Mutating a minibinder against a putative Rhodobacterales antitoxin

The target is the putative antitoxin component of a toxin-antitoxin system from Rhodobacterales.

Target sequence: MLQPIPMTPAAPARPDLTPGESAAAARAVVNLFRLWGLDDAEARACLGGLPARTWARWKTGATGRIDRDLATRLSLFLGIHKALRGLFGTDSERVYGWMRRPNAAFGGRSALAMVTEGQMLDLYRLRHYLDAERAG

Starting binder sequence: DKRNSFKGYIDERPVTKEDELIYNAFNKLLDANNFEELKEKMKETEKEFKGSKYEKTYKEYVKKAQKAKNIDELLDILFEAYFMLKII

Structure prediction before any mutation:
């Protein structure tokens, strides 16, 4: 039995980030991942295998050049966080902790496990899932 | 234009009352007509975040903004401030 994969997200398209916005987004995501409690390996995996020395520089605020694929991942994580704030409001424990919680919708895996082991498509799937939860 | 790009980005509908606070404050800032007006408005806007979890972080960005040399640098600082508040 085949499960259809959405070809396009139902939610509004993420905005294209300019180079300045991409650098700002990267610095914000460094802090977001800290709030989510990610270690360095998890953070790098979420960003598609970002090299260790690049991640170390980002933590100091020195982002360098950010290509389109990486900027897209940054935008998706900020969007995922926006959706979590919409679901849980001021409940910071749930907002920041949700990524690690096992979830039946993901076969008992956490969202974090999906995005660290998966592909870009898993980020879109997660964003779509959260947007649907907020609407429902 | 950096201002128009940023304004388009923040026009997304706020999803929480906290997002509304940030959205309203930053839309007022982007109505500034020039570099000096924007710098002044950023400083004035500190009161909107007083007592909130955003206060300390926003004050740090206002300090950076006072050292900005031109409108482009100031808008970069403003973009970063926006993103940082949105993750808190």
């Amino acid at each position: 039995m085949l499960q259809p994969i959405p070809m396009t997200p139902a939610a509004p398209a993420r905005p294209d980030l300019t180079p300045g916005e991409s650098a700002a987004a990267a610095r914000a995501v460094v802090n977001l991942f800290r709030l989510w409690g990610l270690d360095d390996a998890e953070a790098r995996a979420c960003l598609g295998g970002l090299p260790a020395r690049t991640w170390a520089r980002w933590k100091t605020g020195a982002t360098g050049r950010i290509d389109r694929d990486l900027a897209t991942r940054l935008s998706l994580f900020l969007g995922i966080h926006k959706a979590l704030r919409g679901l849980f409001g001021t409940d910071s424990e749930r907002v920041y902790g949700w990524m690690r919680r096992p979830n039946a919708a993901f076969g008992g895996r956490s969202a974090l496990a999906m995005v660290t082991e998966g592909q870009m498509l898993d980020l879109y799937r997660l964003r779509h899932y959260l947007d649907a939860e907020r609407a429902g | 234009d950096k201002r128009n790009s940023f304004k388009g980005y923040i026009d997304e509908r706020p999803v929480t009352k906290e997002d509304e606070l940030i959205y309203n404050a930053f839309n007022k800032l982007l109505d500034a007509n020039n570099f000096e007006e924007l710098k002044e408005k950023m400083k004035e806007t500190e009161k909107e975040f007083k007592g909130s979890k955003y206060e300390k972080t926003y004050k740090e960005y206002v300090k950076k903004a006072q050292k900005a040399k031109n409108i482009d640098e100031l808008l970069d600082i403003l973009f970063e401030a926006y993103f940082m508040l949105k993750i808190i």

All structures and binding outcomes described here are computed, not measured.

(1) The first variant carries E80F. The binder's Glu80, in its fifth helix, rests against target Ala24 and Arg27 and forms a salt bridge with the arginine. The predicted effect is strongly negative, and the starting design remains the current lead. No reliable bound arrangement emerges, perhaps because an aromatic ring cannot replace the charge pairing.

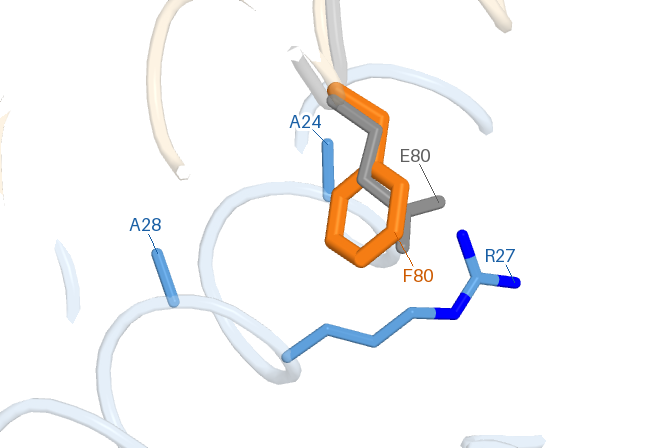
E80F near target Ala24, Arg27 and Ala28, with the old side chain gray, the new one orange and target residues blue. Here and below, any dashes link polar atoms that lie close in one sampled model; the description keeps to bonds found in a majority of the models.

(2) Y54W replaces a tyrosine in the binder's fourth helix that hydrogen-bonds to target Arg85. Predicted binding is essentially unchanged, and the mutation is not kept. Trp54 makes no lasting contact with the target, so the hydrogen bond seems dispensable, though shifts elsewhere may compensate.

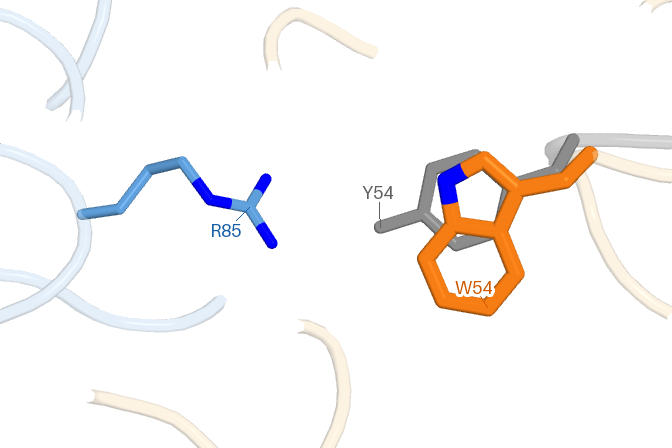
Y54W beside target Arg85.

(3) In the binder's first helix, S5R replaces a serine that hydrogen-bonds to target Glu21. This variant is a better predicted binder and becomes the current lead. Arg5 forms a salt bridge with Glu21, lies against target Thr18 and hydrogen-bonds to the backbone of target Asp16. Its length and positive charge probably suit this acidic stretch.

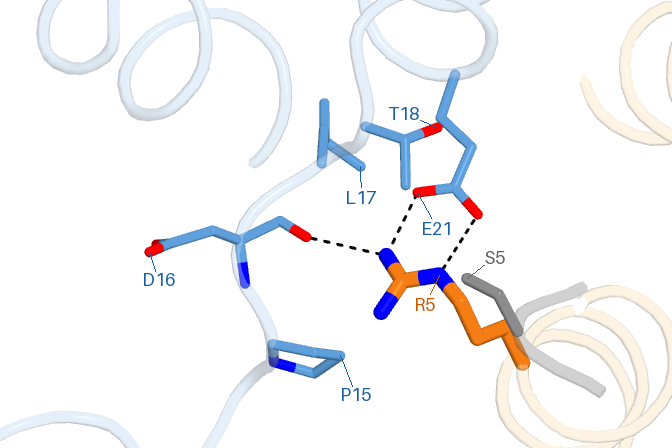
S5R with target Pro15, Asp16, Leu17, Thr18 and Glu21.

(4) M84L alters a fifth-helix methionine that lies across target Arg27, Ala28 and Asn31. The mutation is expected to hurt and is dropped. Of those partners, Leu84 reaches only Asn31, and binder Glu18 loses its salt bridge to target Arg85. A shorter, branched side chain may be unable to follow this surface.

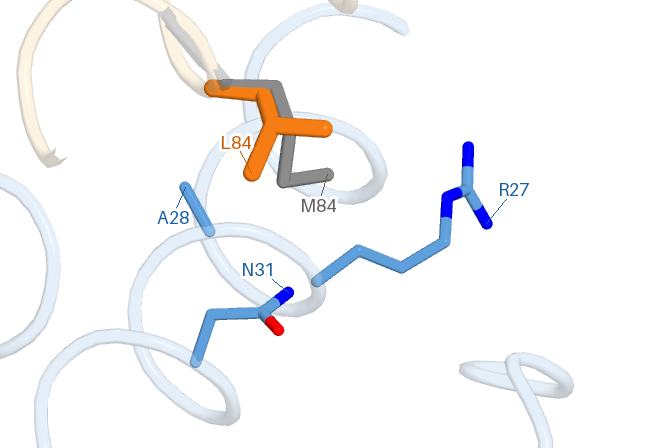
M84L with target Arg27, Ala28 and Asn31.

(5) R5E reverses the charge of binder Arg5, which contacts target Asp16, Thr18 and Glu21. The variant is expected to be a much weaker binder, so arginine stays. It cannot be placed on the target with confidence, plausibly because the new carboxylate repels Glu21.

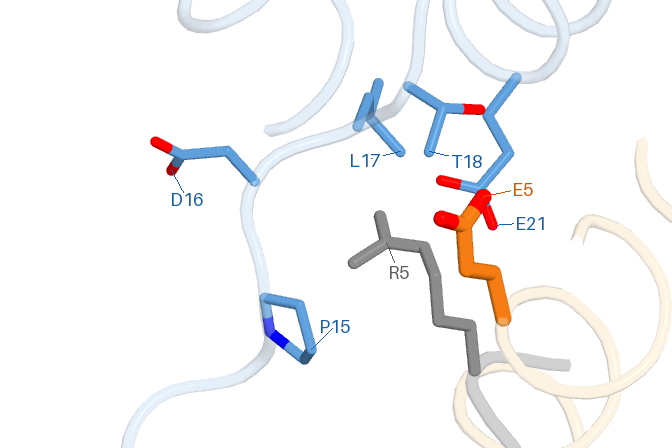
R5E near target Asp16, Thr18 and Glu21.

(6) M84W puts a large ring where the binder's methionine meets target Arg27, Ala28 and Asn31. The result is a far poorer predicted binder, and methionine is retained. Trp84 keeps only the Asn31 contact, while binder Ile87 loses its own contact with that residue. The rigid ring probably fits badly where a flexible chain can settle.

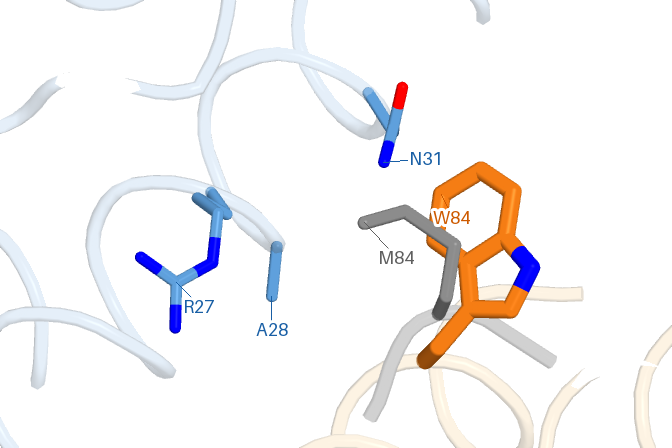
M84W facing target Arg27, Ala28 and Asn31.

(7) This variant combines T16I and E80M. Thr16, in a binder loop, hydrogen-bonds to target Arg85 and touches Gly89, while binder Glu80 contacts target Ala24 and pairs with Arg27. Together the mutations are expected to hurt badly, and neither is kept. There is no trustworthy complex to inspect. Losing the salt bridge could be enough, but the two effects cannot be separated.

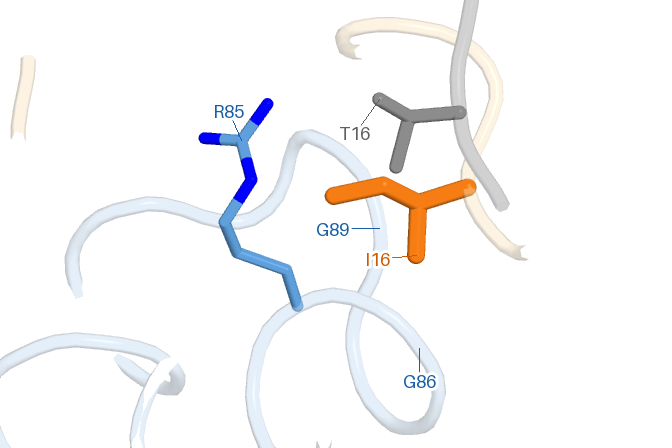
T16I, overlaid on the earlier design's pose, with target Arg85, Gly86 and Gly89.

(8) V15I enlarges a binder loop valine that sits against target Arg85 and Gly86. The predicted effect is neutral, and the current lead stands. Ile15 touches target Lys82 and Gly86, suggesting that the extra carbon shifts the contact without improving it.

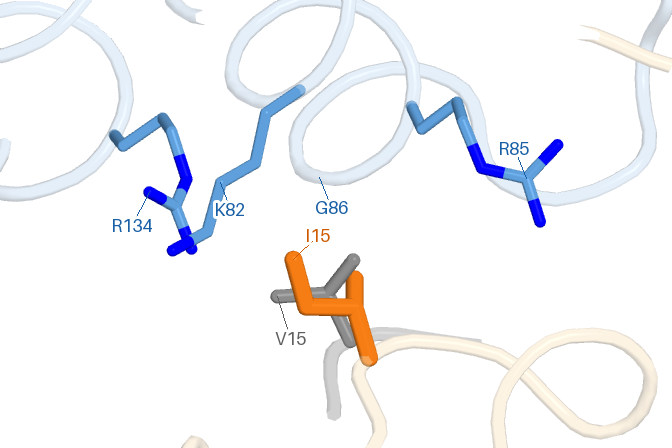
V15I among target Lys82, Arg85, Gly86 and Arg134.

(9) F79H changes a fifth-helix phenylalanine that leans on target Glu21 and Ala24. The variant is expected to bind about as well as the current lead and is not adopted. His79 only grazes Glu21, so close packing by the phenyl ring appears to contribute little.

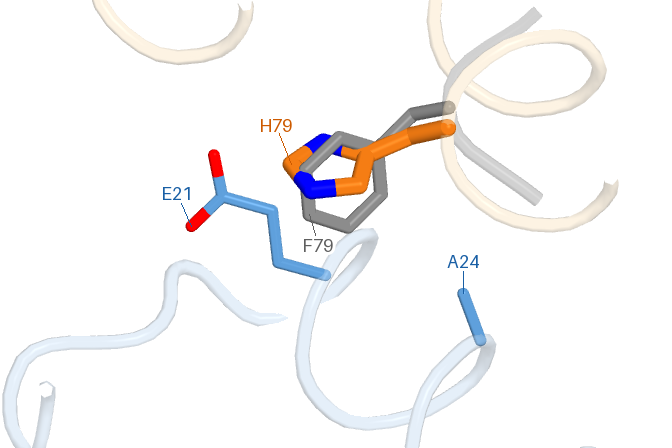
F79H beside target Glu21 and Ala24.

(10) E80Q and K86E come together in the binder's fifth helix. Glu80 touches target Ala24 and pairs with Arg27, whereas Lys86 just brushes target His81 and Arg85. The predicted effect is large and negative, so both are discarded. Gln80 retains only Ala24, and Glu86 makes backbone hydrogen bonds to His81 and Arg85. Since glutamine closely matches glutamate in shape, the missing charge is a likely cause, although K86E may contribute.

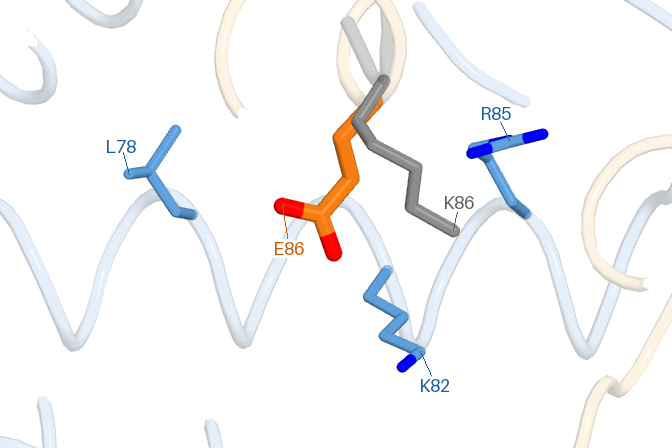
K86E with target Leu78, Lys82 and Arg85.

(11) E18Q and E80K replace two binder glutamates: Glu18, in the second helix, forms a salt bridge with target Arg85, as Glu80 does with target Arg27. This is a much poorer predicted binder and is set aside. Its position on the target is uncertain. Lys80 may repel Arg27, and neutralizing Glu18 could add to the loss.

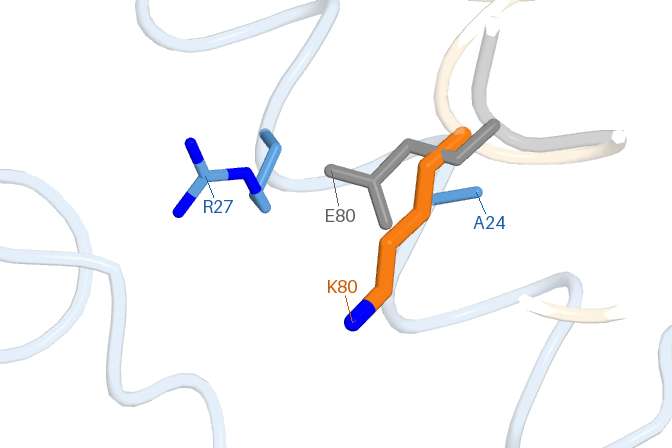
E80K opposite target Ala24 and Arg27.

(12) F79E introduces an acid where binder Phe79 contacts target Glu21 and Ala24. It is expected to hurt greatly, and phenylalanine stays. No dependable binding mode is found. Given that histidine is tolerated here, repulsion from Glu21 is a likelier explanation than lost packing.

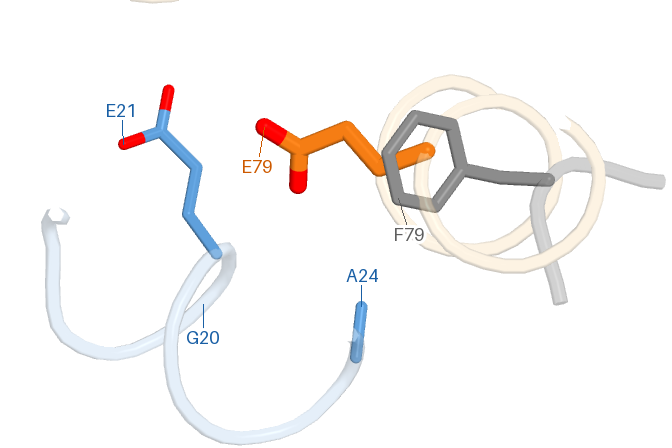
F79E near target Gly20, Glu21 and Ala24.

(13) R5N shortens the binder side chain that reaches target Glu21, Thr18 and the Asp16 backbone. The variant is expected to be a weaker binder and is not carried forward. Like the original serine, Asn5 simply hydrogen-bonds to Glu21. It probably lacks the reach for Asp16, and it offers no positive charge.

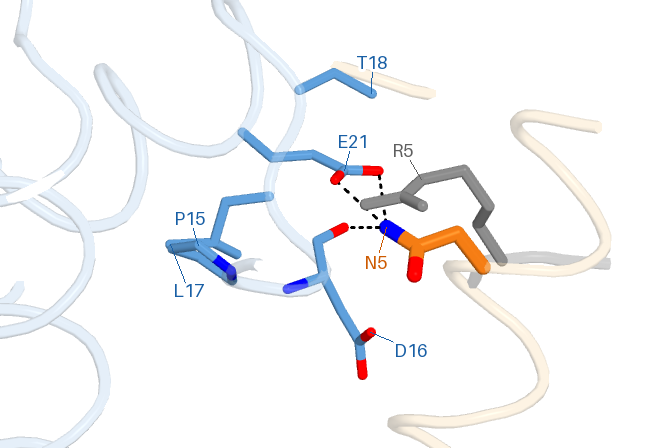
R5N alongside target Asp16, Thr18 and Glu21.

(14) R5H is paired with Y54W. In the current lead, Arg5 engages target Asp16, Thr18 and Glu21, and Tyr54 only skims target Arg85. Predicted binding hardly moves, and neither mutation is kept. His5 hydrogen-bonds to both Glu21 and the Asp16 backbone, while Trp54 finds no stable partner. Because Y54W alone is neutral in the starting design, this suggests that bridging Asp16 and Glu21 matters more than a full positive charge.

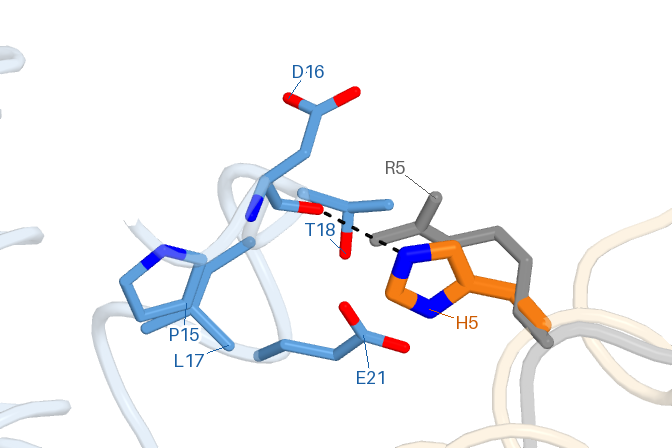
R5H with target Asp16, Thr18 and Glu21.

(15) E80V places a small, branched side chain where binder Glu80 meets target Ala24 and Arg27. The predicted effect is sharply negative, and glutamate remains. The complex cannot be modelled with confidence. As with phenylalanine, loss of the Arg27 salt bridge is the simplest explanation.

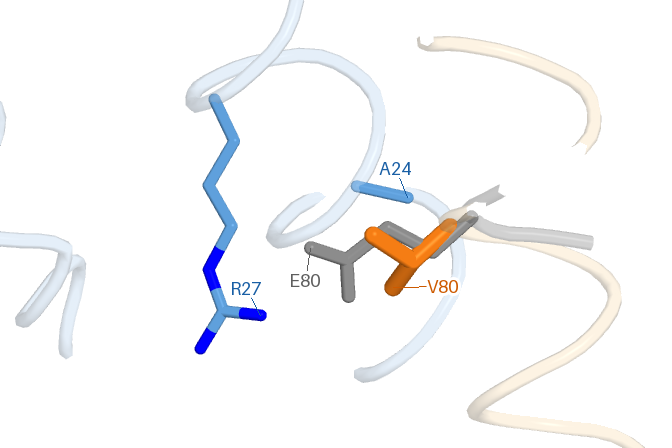
E80V next to target Ala24 and Arg27.

(16) F83L replaces a fifth-helix phenylalanine that nestles against target Ala24, Ala25 and Leu78. The variant is a far better predicted binder and takes over as the current lead. Leu83 keeps those contacts and adds target Ala28, while binder Lys86 regains a backbone hydrogen bond to target His81. Leucine may fit this hydrophobic patch better than a flat ring, letting the helix seat more closely.

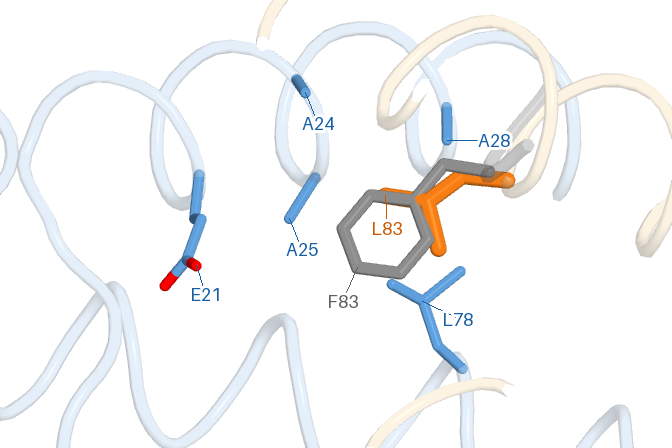
F83L among target Glu21, Ala24, Ala25, Ala28 and Leu78.

(17) T16D and I88M alter two binder loop positions. Thr16 now touches target Gly89, and the terminal Ile88 makes backbone hydrogen bonds to target Arg85 and Tyr96. The pair is expected to help, and both join the current lead. Binder Asp16 forms a salt bridge with Arg85, Met88 keeps only the Tyr96 bond, and binder Lys53 and Lys86 no longer sit close to Arg85. Better charge matching around that arginine is a plausible reason, though neither mutation is tested alone.

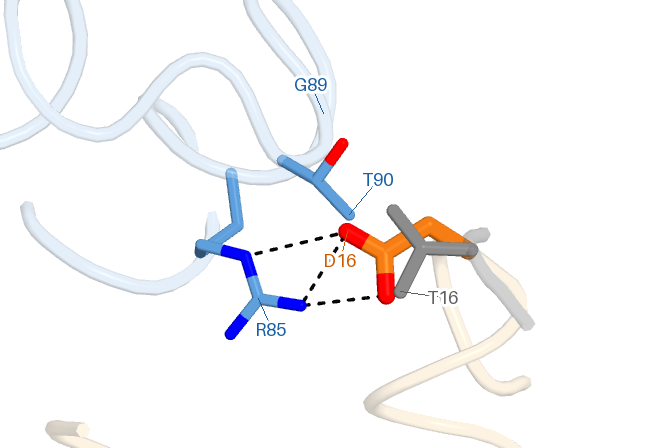
T16D with target Arg85, Gly89 and Thr90.

(18) F79Y and K86L both fall in the binder's fifth helix. Phe79 rests on target Glu21 and Ala24, while Lys86 makes a backbone hydrogen bond to target His81 and lies near the similarly charged target Lys82. The combination is a poorer predicted binder, so the current lead is unchanged. Tyr79 preserves the packing and Leu86 the backbone bond, but binder Met84 loses touch with target Asn31. These small changes do not clearly explain the result.

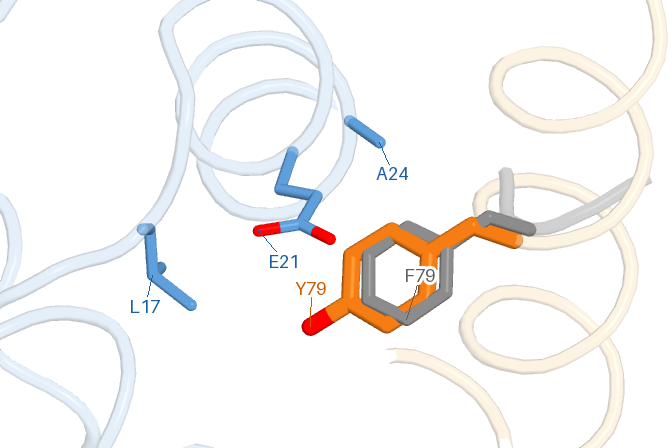
F79Y near target Leu17, Glu21 and Ala24.

The best design overall is variant 17, which carries S5R, T16D, F83L and I88M. It is expected to be a much stronger binder than the starting design, and its interface is modelled with confidence.

Final binder sequence: DKRNRFKGYIDERPVDKEDELIYNAFNKLLDANNFEELKEKMKETEKEFKGSKYEKTYKEYVKKAQKAKNIDELLDILFEAYLMLKIM

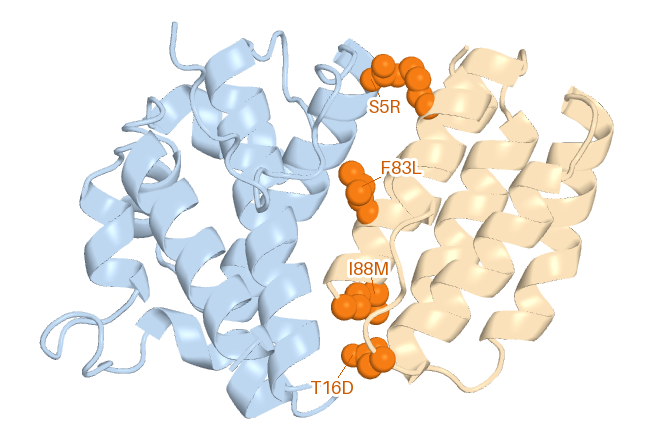
The final complex, with the target pale blue, the binder pale orange and side chains that differ from the start as orange spheres.

The predictions favor a binder helix laid along target Ala24, Ala25, Arg27, Ala28 and Asn31. On that helix they call for glutamate at position 80 to pair with Arg27, since every variant lacking it fares far worse. Leucine is preferred to phenylalanine at 83, against the target's alanines and Leu78, and flexible methionine to leucine or tryptophan at 84. Binder Ile87, never varied, extends the packing to target Leu32 and His81, and the end of the chain makes backbone hydrogen bonds to target His81 and Tyr96.

Around this helix, the predictions favor polar side chains matched to their partners. Binder position 5 does best with a hydrogen-bond donor that spans target Glu21 and the target's Asp16 backbone, as arginine and apparently histidine can. Acids at binder positions 12, 16 and 18 complement target Lys82 and Arg85, although their individual contributions are not isolated. Binder positions 15, 54 and 79 tolerate isoleucine, tryptophan and histidine, respectively, without predicted gain. The changes most clearly to avoid are an acid at binder position 5 or 79, next to target Glu21, a bulky ring at 84, and loss of the glutamate at 80.